Engineer: The target is an archaeal 4Fe-4S dicluster domain-containing protein: MTEIPVIGEDILGRKIRDYSKIKWWEIDRKEIPWYPQIDYDRCIGCGLCFMTCSGRVVYDWDFEKMRPVVARPYNCMVGCDTCAKMCPRDAIIFPHIGVLRKYRDEALAVTKSRKKLEELRKRLEREGKV

The starting design is an 80-residue minibinder: GKYSRDELRDMFYDFAENFYKAHYFEQIMRLKKMLSGFSREDLEEYLELLKEMREEEDNADSPDYNVLQFMIDQLEKILQ

Computed backbone of the complex, before any changes:
């Protein structure tokens, strides 16, 4: 697929793109309520979430409050919770992963899995492991 | 080039495996270490391969697409 256009750059020099119009399993991204929400009472302002989200750049940083801003919620990769896993205060809330089941396309998932297995097989053959 | 296309693909997958375990400055440091010793021609070759790999991805919401775009952005910046 072609590159999604750059619409800006953040204070770390990271390219910002608008991922809100992509599809996940043939569903428009905006229809899928998967994005972080911040419990600001738990947040200690460490910046890990802002620093971790390097590709999708979901967060901006509010230097006055020393807190993340969920600036681009639909840039979040569906099912990704890396920022929540790293948060030292459990301040980042995602929906239960099970909500994604109603959007899943099993046939597409199998096709993608088989493609990745073939790529792995080729790599292992080059390494002499198969 | 310094590396075969298959070696360059393997380098991508090693980088991608560790991408989600690191923050931005660690990701940048690891990328610079990985590209240590690349000539301009090597960087241009890798950039073209990474763009080919990105086109092979079925959608932009894949974890690999995300890392490919990150690397493409960095290589383009280096080559400017």
């Amino acid at each position: 697929m072609t590159e999604i256009p750059v619409i800006g750059e953040d204070i770390l020099g990271r390219k910002i793109r608008d991922y809100s119009k992509i599809k996940w399993w043939e569903i428009d991204r905006k229809e899928i309520p998967w994005y972080p929400q911040i419990d600001y009472d738990r947040c200690i302002g460490c910046g890990l979430c802002f620093m971790t989200c390097s590709g999708r750049v979901v967060y901006d940083w509010d230097f006055e409050k020393m807190r993340p801003v969920v600036a681009r919620p639909y840039n979040c990769m569906v099912g990704c919770d890396t920022c929540a896993k790293m948060c030292p205060r459990d301040a980042i809330i995602f929906p239960h992963i099970g909500v994604l089941r109603k959007y899943r396309d099993e046939a597409l998932a199998v096709t993608k899995s088989r493609k990745k297995l073939e790529e792995l097989r080729k790599r292992l053959e080059r390494e002499g492991k198969v | 080039g310094k590396y075969s296309r298959d070696e360059l693909r393997d380098m991508f997958y090693d980088f991608a495996e560790n991408f989600y375990k690191a923050h931005y400055f660690e990701q940048i440091m690891r990328l610079k270490k990985m590209l240590s010793g690349f000539s301009r021609e090597d960087l241009e070759e890798y950039l073209e391969l990474l763009k080919e790999m990105r086109e092979e991805e079925d959608n932009a919401d894949s974890p690999d697409y995300n890392v490919l775009q990150f690397m493409i952005d960095q290589l383009e910046k280096i080559l400017q």

How does it sit?

Analyst: All structures and binding effects here are computed, not measured. Binder H23, Y24, F25 and Q27 cover target L12, R14, M51 and S54. Binder loop residue D61 pairs with target R56, while helices 3 and 4 reach target E3 and R17.

Engineer: The first trial is Y24H/E55D. Binder Y24, in helix 2, rests against target L12, R14 and S54 and shares a backbone hydrogen bond with M51. Binder E55, in helix 3, shares one with target M1. Is the variant predicted to strengthen or weaken binding?

Analyst: Predicted to weaken it. Both backbone bonds survive, and histidine adds a hydrogen bond to target S54 but loses L12. The smaller ring may cover that hydrophobic spot less well, though either mutation could be responsible.

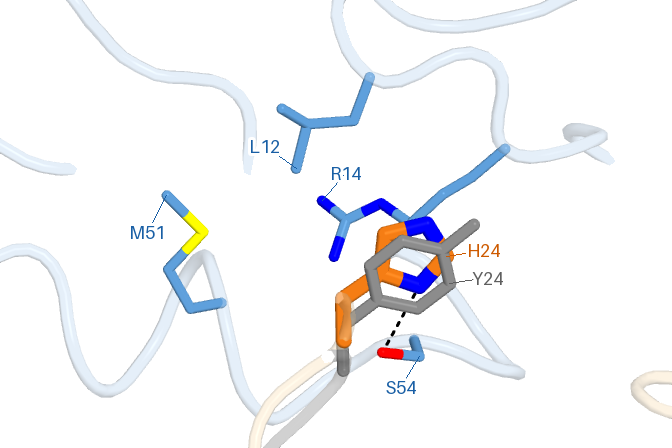
Binder Y24H, with the old side chain gray, the new one orange, and target L12, R14, M51 and S54 blue. The close-ups each come from a single predicted structure, whose polar contacts are dashed; some don't hold up in repeat predictions, and the text doesn't count them.

Engineer: In helix 4, binder Q69 lies against target E3 and R17, while binder K77 has no stable partner. How would Q69E/K77R change the interaction?

Analyst: It would greatly weaken predicted binding, despite new salt bridges from binder E69 to target R17 and binder R77 to target E9. Placing another acid near target E3 may cost more than they return.

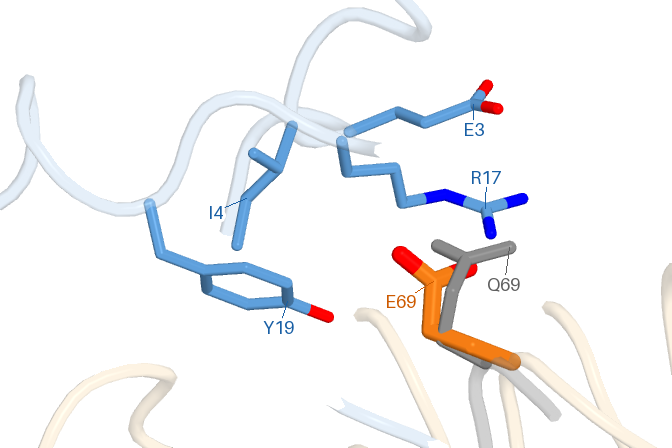
Binder Q69E with target E3, I4, R17 and Y19.

Engineer: Binder loop residue F19 grazes target S54 and G55, and binder E55 bonds to target M1's backbone. Predict the outcome of F19Q/E55R on complex formation.

Analyst: It is predicted to be strongly disfavoured. No reliable bound arrangement emerges, so contacts cannot explain why.

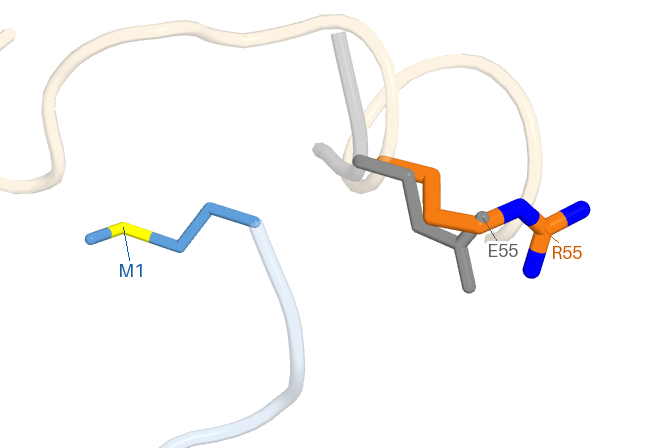
Binder E55R with target M1.

Engineer: Binder D6 and D10, in helix 1, make no lasting contact, and loop residue E57 only brushes target M1. Is binding preserved, improved or reduced following D6G/D10E/E57Q?

Analyst: Reduced, in the prediction. The contacts hardly change and don't explain it. Glycine might destabilize helix 1.

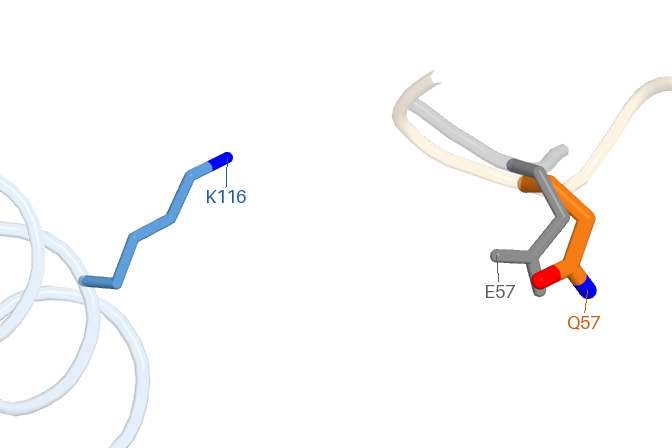
Binder E57Q with target K116.

Engineer: In the binder's loops, Y20 rests on target M77, D58 grazes target M1, and A60 touches target I22 while its backbone bonds to target R56. If the binder carried Y20L/D58E/A60L, would binding get stronger?

Analyst: Yes, it is predicted to, and this becomes the best design so far. Binder L20 meets target T82, and binder E58 skims target K116. Binder L60 keeps alanine's contacts and adds target T2, while binder Q27 gains a hydrogen bond to target T52's backbone. The leucines may fit the surface better, offsetting lost hydrogen bonds to target M1 and W24, but no mutation is tested alone. All three carry forward.

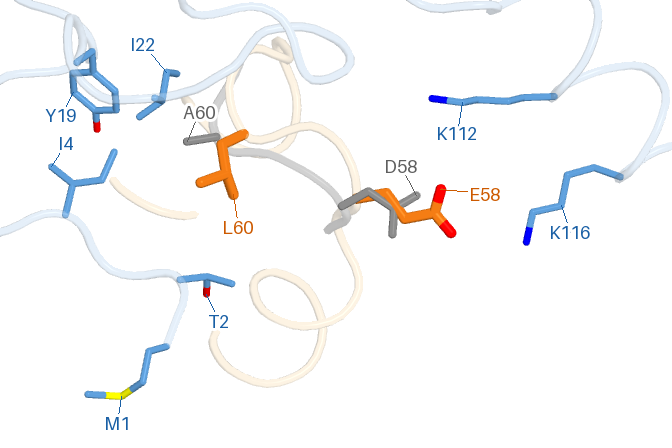
Binder A60L and D58E with target residues including M1, T2, I22 and K116.

Engineer: Binder L60 now touches target T2 and I22. In helix 4, binder F70 rests on target S54, and binder D73 touches target K15 and pairs with R17. Is L60S/F70Y/D73E predicted to strengthen or weaken binding?

Analyst: Predicted to weaken it sharply, leaving no dependable complex. Lost hydrophobic contact, an added hydroxyl or a longer acid could each disturb the fit.

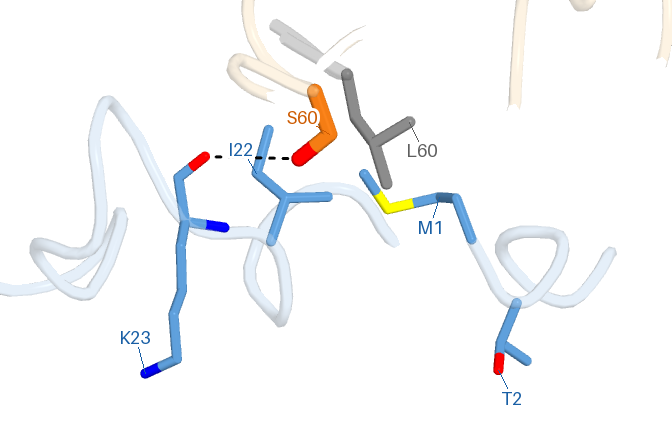
Binder L60S with target M1, T2, I22 and K23.

Engineer: With binder F70 against target S54 and binder K77 unengaged, how would F70T/K77T change the interaction?

Analyst: Modelled binding would be much weaker. Binder T70 only grazes target G55, binder T77 stays free, and binder Q27 loses its bond to target T52. Threonine probably cannot fill the phenyl ring's space, and it also suits helices poorly.

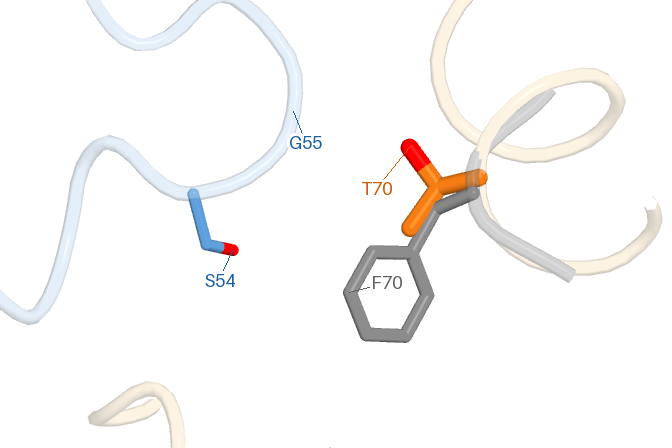
Binder F70T with target S54 and G55.

Engineer: Binder Q27, in helix 2, hydrogen-bonds to target S54 and the T52 backbone. Binder loop residue N59 skims target K23, W24 and W25. What does Q27I/N59D do to complex formation?

Analyst: It is predicted to be heavily disfavoured. Binder I27 scarcely reaches target S54, and binder D59 has no stable contact. Isoleucine's side chain cannot make glutamine's hydrogen bonds, a likely contributor.

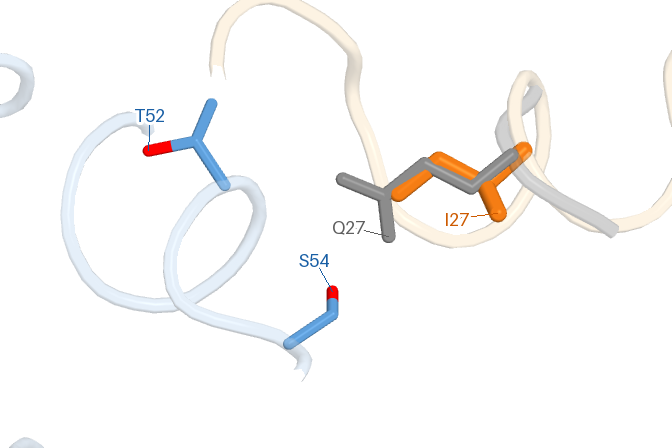
Binder Q27I with target T52 and S54.

Engineer: Binder F19 brushes target S54 and G55, binder Y65 in helix 4 bonds to target T2's backbone, and binder F70 covers target S54. Is binding preserved, improved or reduced following F19H/Y65W/F70T?

Analyst: Predicted binding is greatly reduced, with no trustworthy placement. F70T again accompanies a loss, which casts suspicion on it without isolating it.

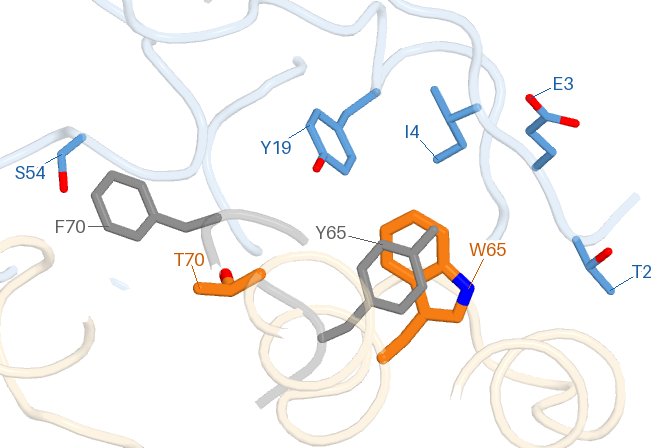
Binder Y65W and F70T with target T2, E3, I4, Y19 and S54.

Engineer: In the loops, binder H23 leans on target M51, and binder S62 lightly touches target R56 and M77. With H23N/S62D, would binding get stronger?

Analyst: No, it is expected to weaken greatly. Binder N23 still meets target M51, and binder D62 forms a salt bridge with target K116. However, binder Q27 loses target T52 and binder N66 loses target G55, so the new charge pair may pull the binder out of position.

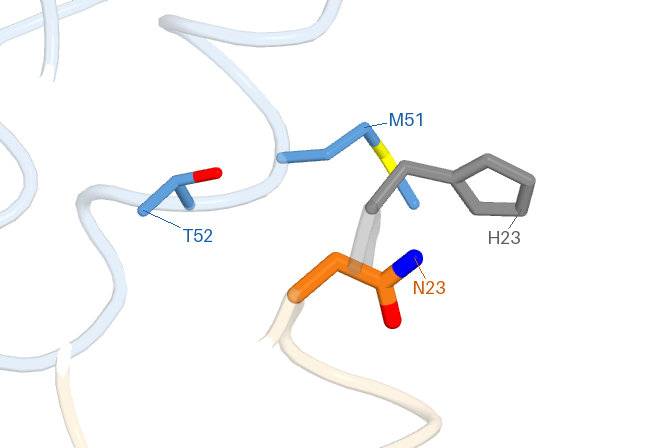
Binder H23N with target M51 and T52.

Engineer: Binder loop residue A22 just reaches target T52, and binder F25 in helix 2 sits against target L12 and M51. Is A22Q/F25V predicted to strengthen or weaken binding?

Analyst: Predicted to weaken it severely, and the binder's position becomes uncertain. Valine may be too short to span those hydrophobic residues, or glutamine may crowd the loop.

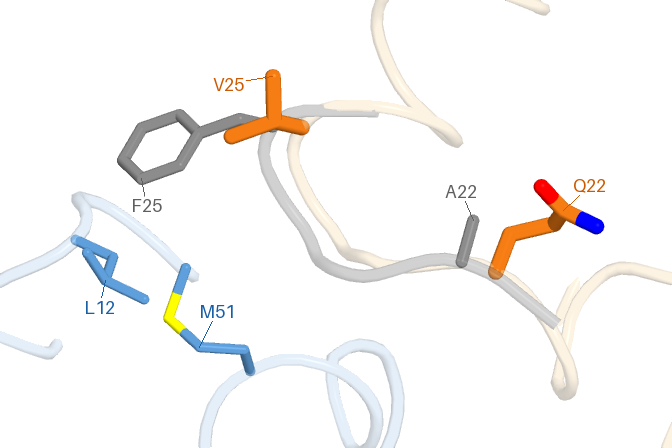
Binder F25V and A22Q with target L12 and M51.

Engineer: Binder L20 touches target T82. Binder D61 nestles among target I22, W24, M77 and V78, pairing with R56 and bonding to V78's backbone. How would L20I/D61P change the interaction?

Analyst: It would be far weaker in the prediction, with no reliable complex. Proline removes the charge and constrains the loop, plausibly dismantling an anchor, although L20I may contribute.

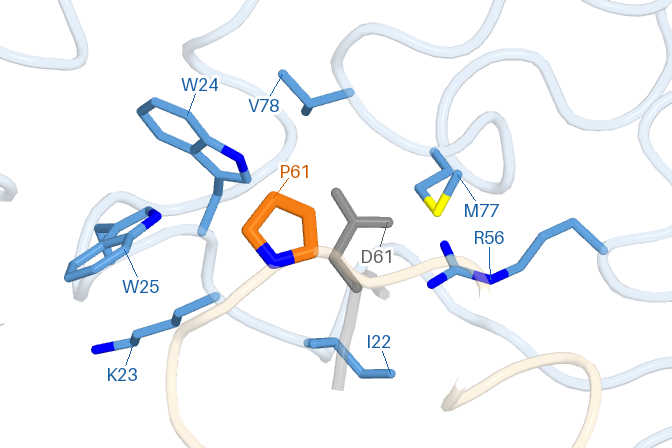
Binder D61P with target residues including W24, R56, M77 and V78.

Engineer: Binder L60 lies against target T2 and I22, binder S62 grazes target R56 and M77, and binder Y65 bonds to target T2. Predict the effect of L60A/S62H/Y65I on complex formation.

Analyst: It is predicted to be strongly disfavoured, without a credible bound structure. The starting design docks with A60, so histidine's bulk or the lost tyrosine hydrogen bond may matter more.

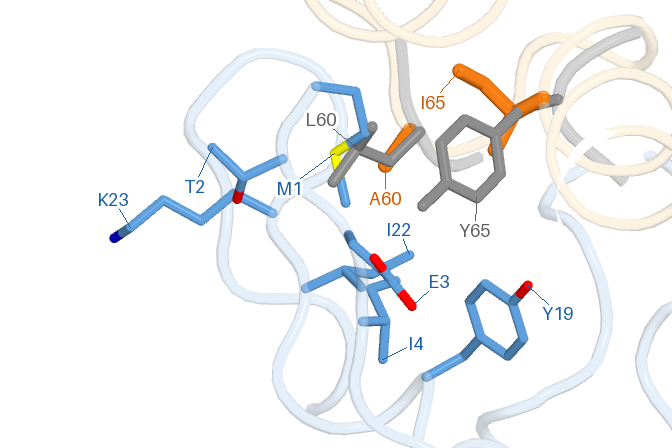
Binder L60A and Y65I with target residues including T2, E3, Y19 and I22.

Engineer: Binder R54, in helix 3, forms a salt bridge with target E3, as binder D73 does with target R17. Is binding preserved, improved or reduced following R54A/D73V?

Analyst: Greatly reduced, as computed, with no clear docking position. Neither replacement can form a salt bridge, suggesting that at least one of those pairs matters.

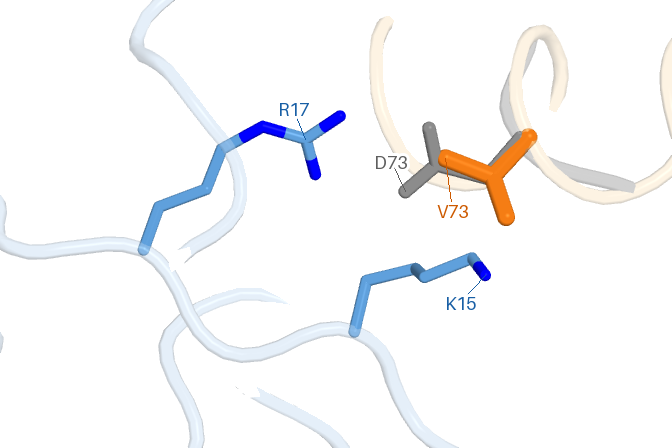
Binder D73V laid onto the earlier design's pose, with target K15 and R17.

Engineer: Binder Y24 covers target L12 and R14, and binder D73 meets target K15 and R17. If the binder carried Y24S/D73A, would binding get stronger?

Analyst: No, predicted binding falls steeply, and no convincing complex remains. The small replacements probably give up both aromatic packing and a charge pair.

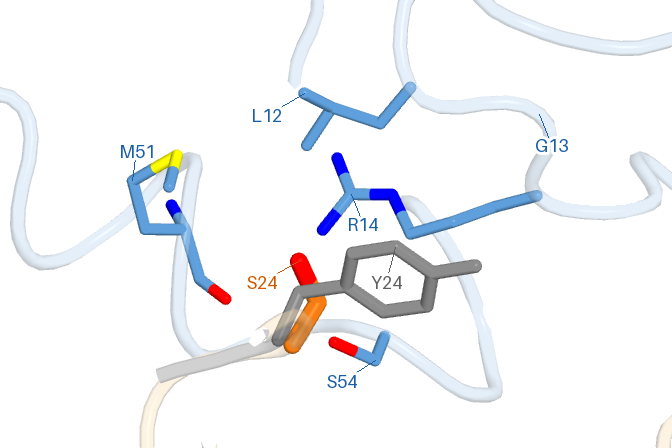
Binder Y24S laid onto the earlier design's pose, with target L12, G13, R14, M51 and S54.

Engineer: Binder E55 now touches and hydrogen-bonds to target T2, while binder K77 has no steady partner. Is E55S/K77E predicted to strengthen or weaken binding?

Analyst: Predicted to strengthen it, so both mutations are kept. Neither new residue holds a target contact. Binder K21 gains target M86, and binder L60 loses target I22, which doesn't clearly explain the gain. An acid at binder position 77 might suit the basic region around target R14 and K15, but that is conjecture.

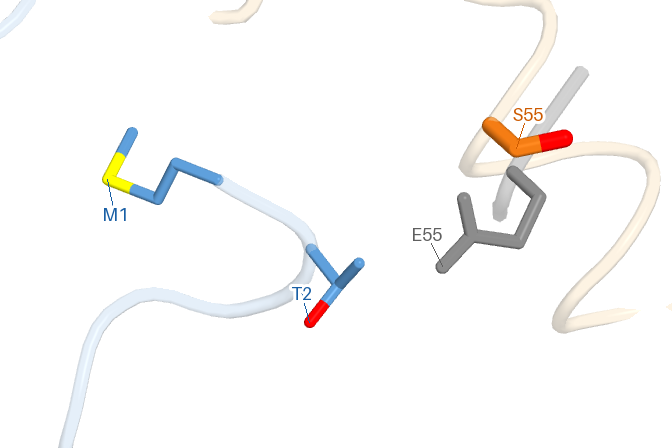
Binder E55S with target M1 and T2.

Engineer: Which design is best overall?

Analyst: The one carrying Y20L/E55S/D58E/A60L/K77E, predicted to bind far better than the start, with a confidently modelled interface: GKYSRDELRDMFYDFAENFLKAHYFEQIMRLKKMLSGFSREDLEEYLELLKEMRSEEENLDSPDYNVLQFMIDQLEEILQ

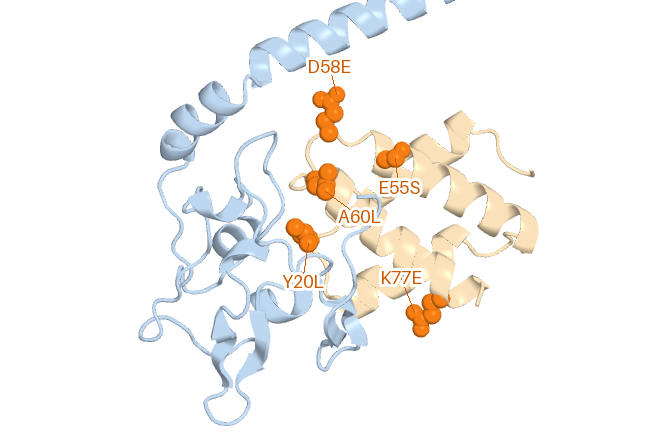
The whole final complex, with the target pale blue, the binder pale orange and side chains that differ from the start as orange spheres.

Engineer: What does this target want from a binder?

Analyst: The predictions favor aromatic rings at binder Y24 and F25, over target L12, R14 and M51, and phenylalanine at binder position 70 against target S54. Binder Q27 supplies an amide for hydrogen bonds to target T52 and S54. Complementary charges flank that patch: binder D61 with target R29 and R56, binder R54 with target E3, and binder D73 with target R17.

The predicted gains come around this core, with leucines at binder positions 20 and 60, serine at 55 and glutamates at 58 and 77. The predictions argue against shrinking the core aromatics, replacing its polar anchors with nonpolar residues, or adding acids at binder positions 62 and 69 just for a salt bridge. Every trial combines mutations, so each single-position preference remains an inference.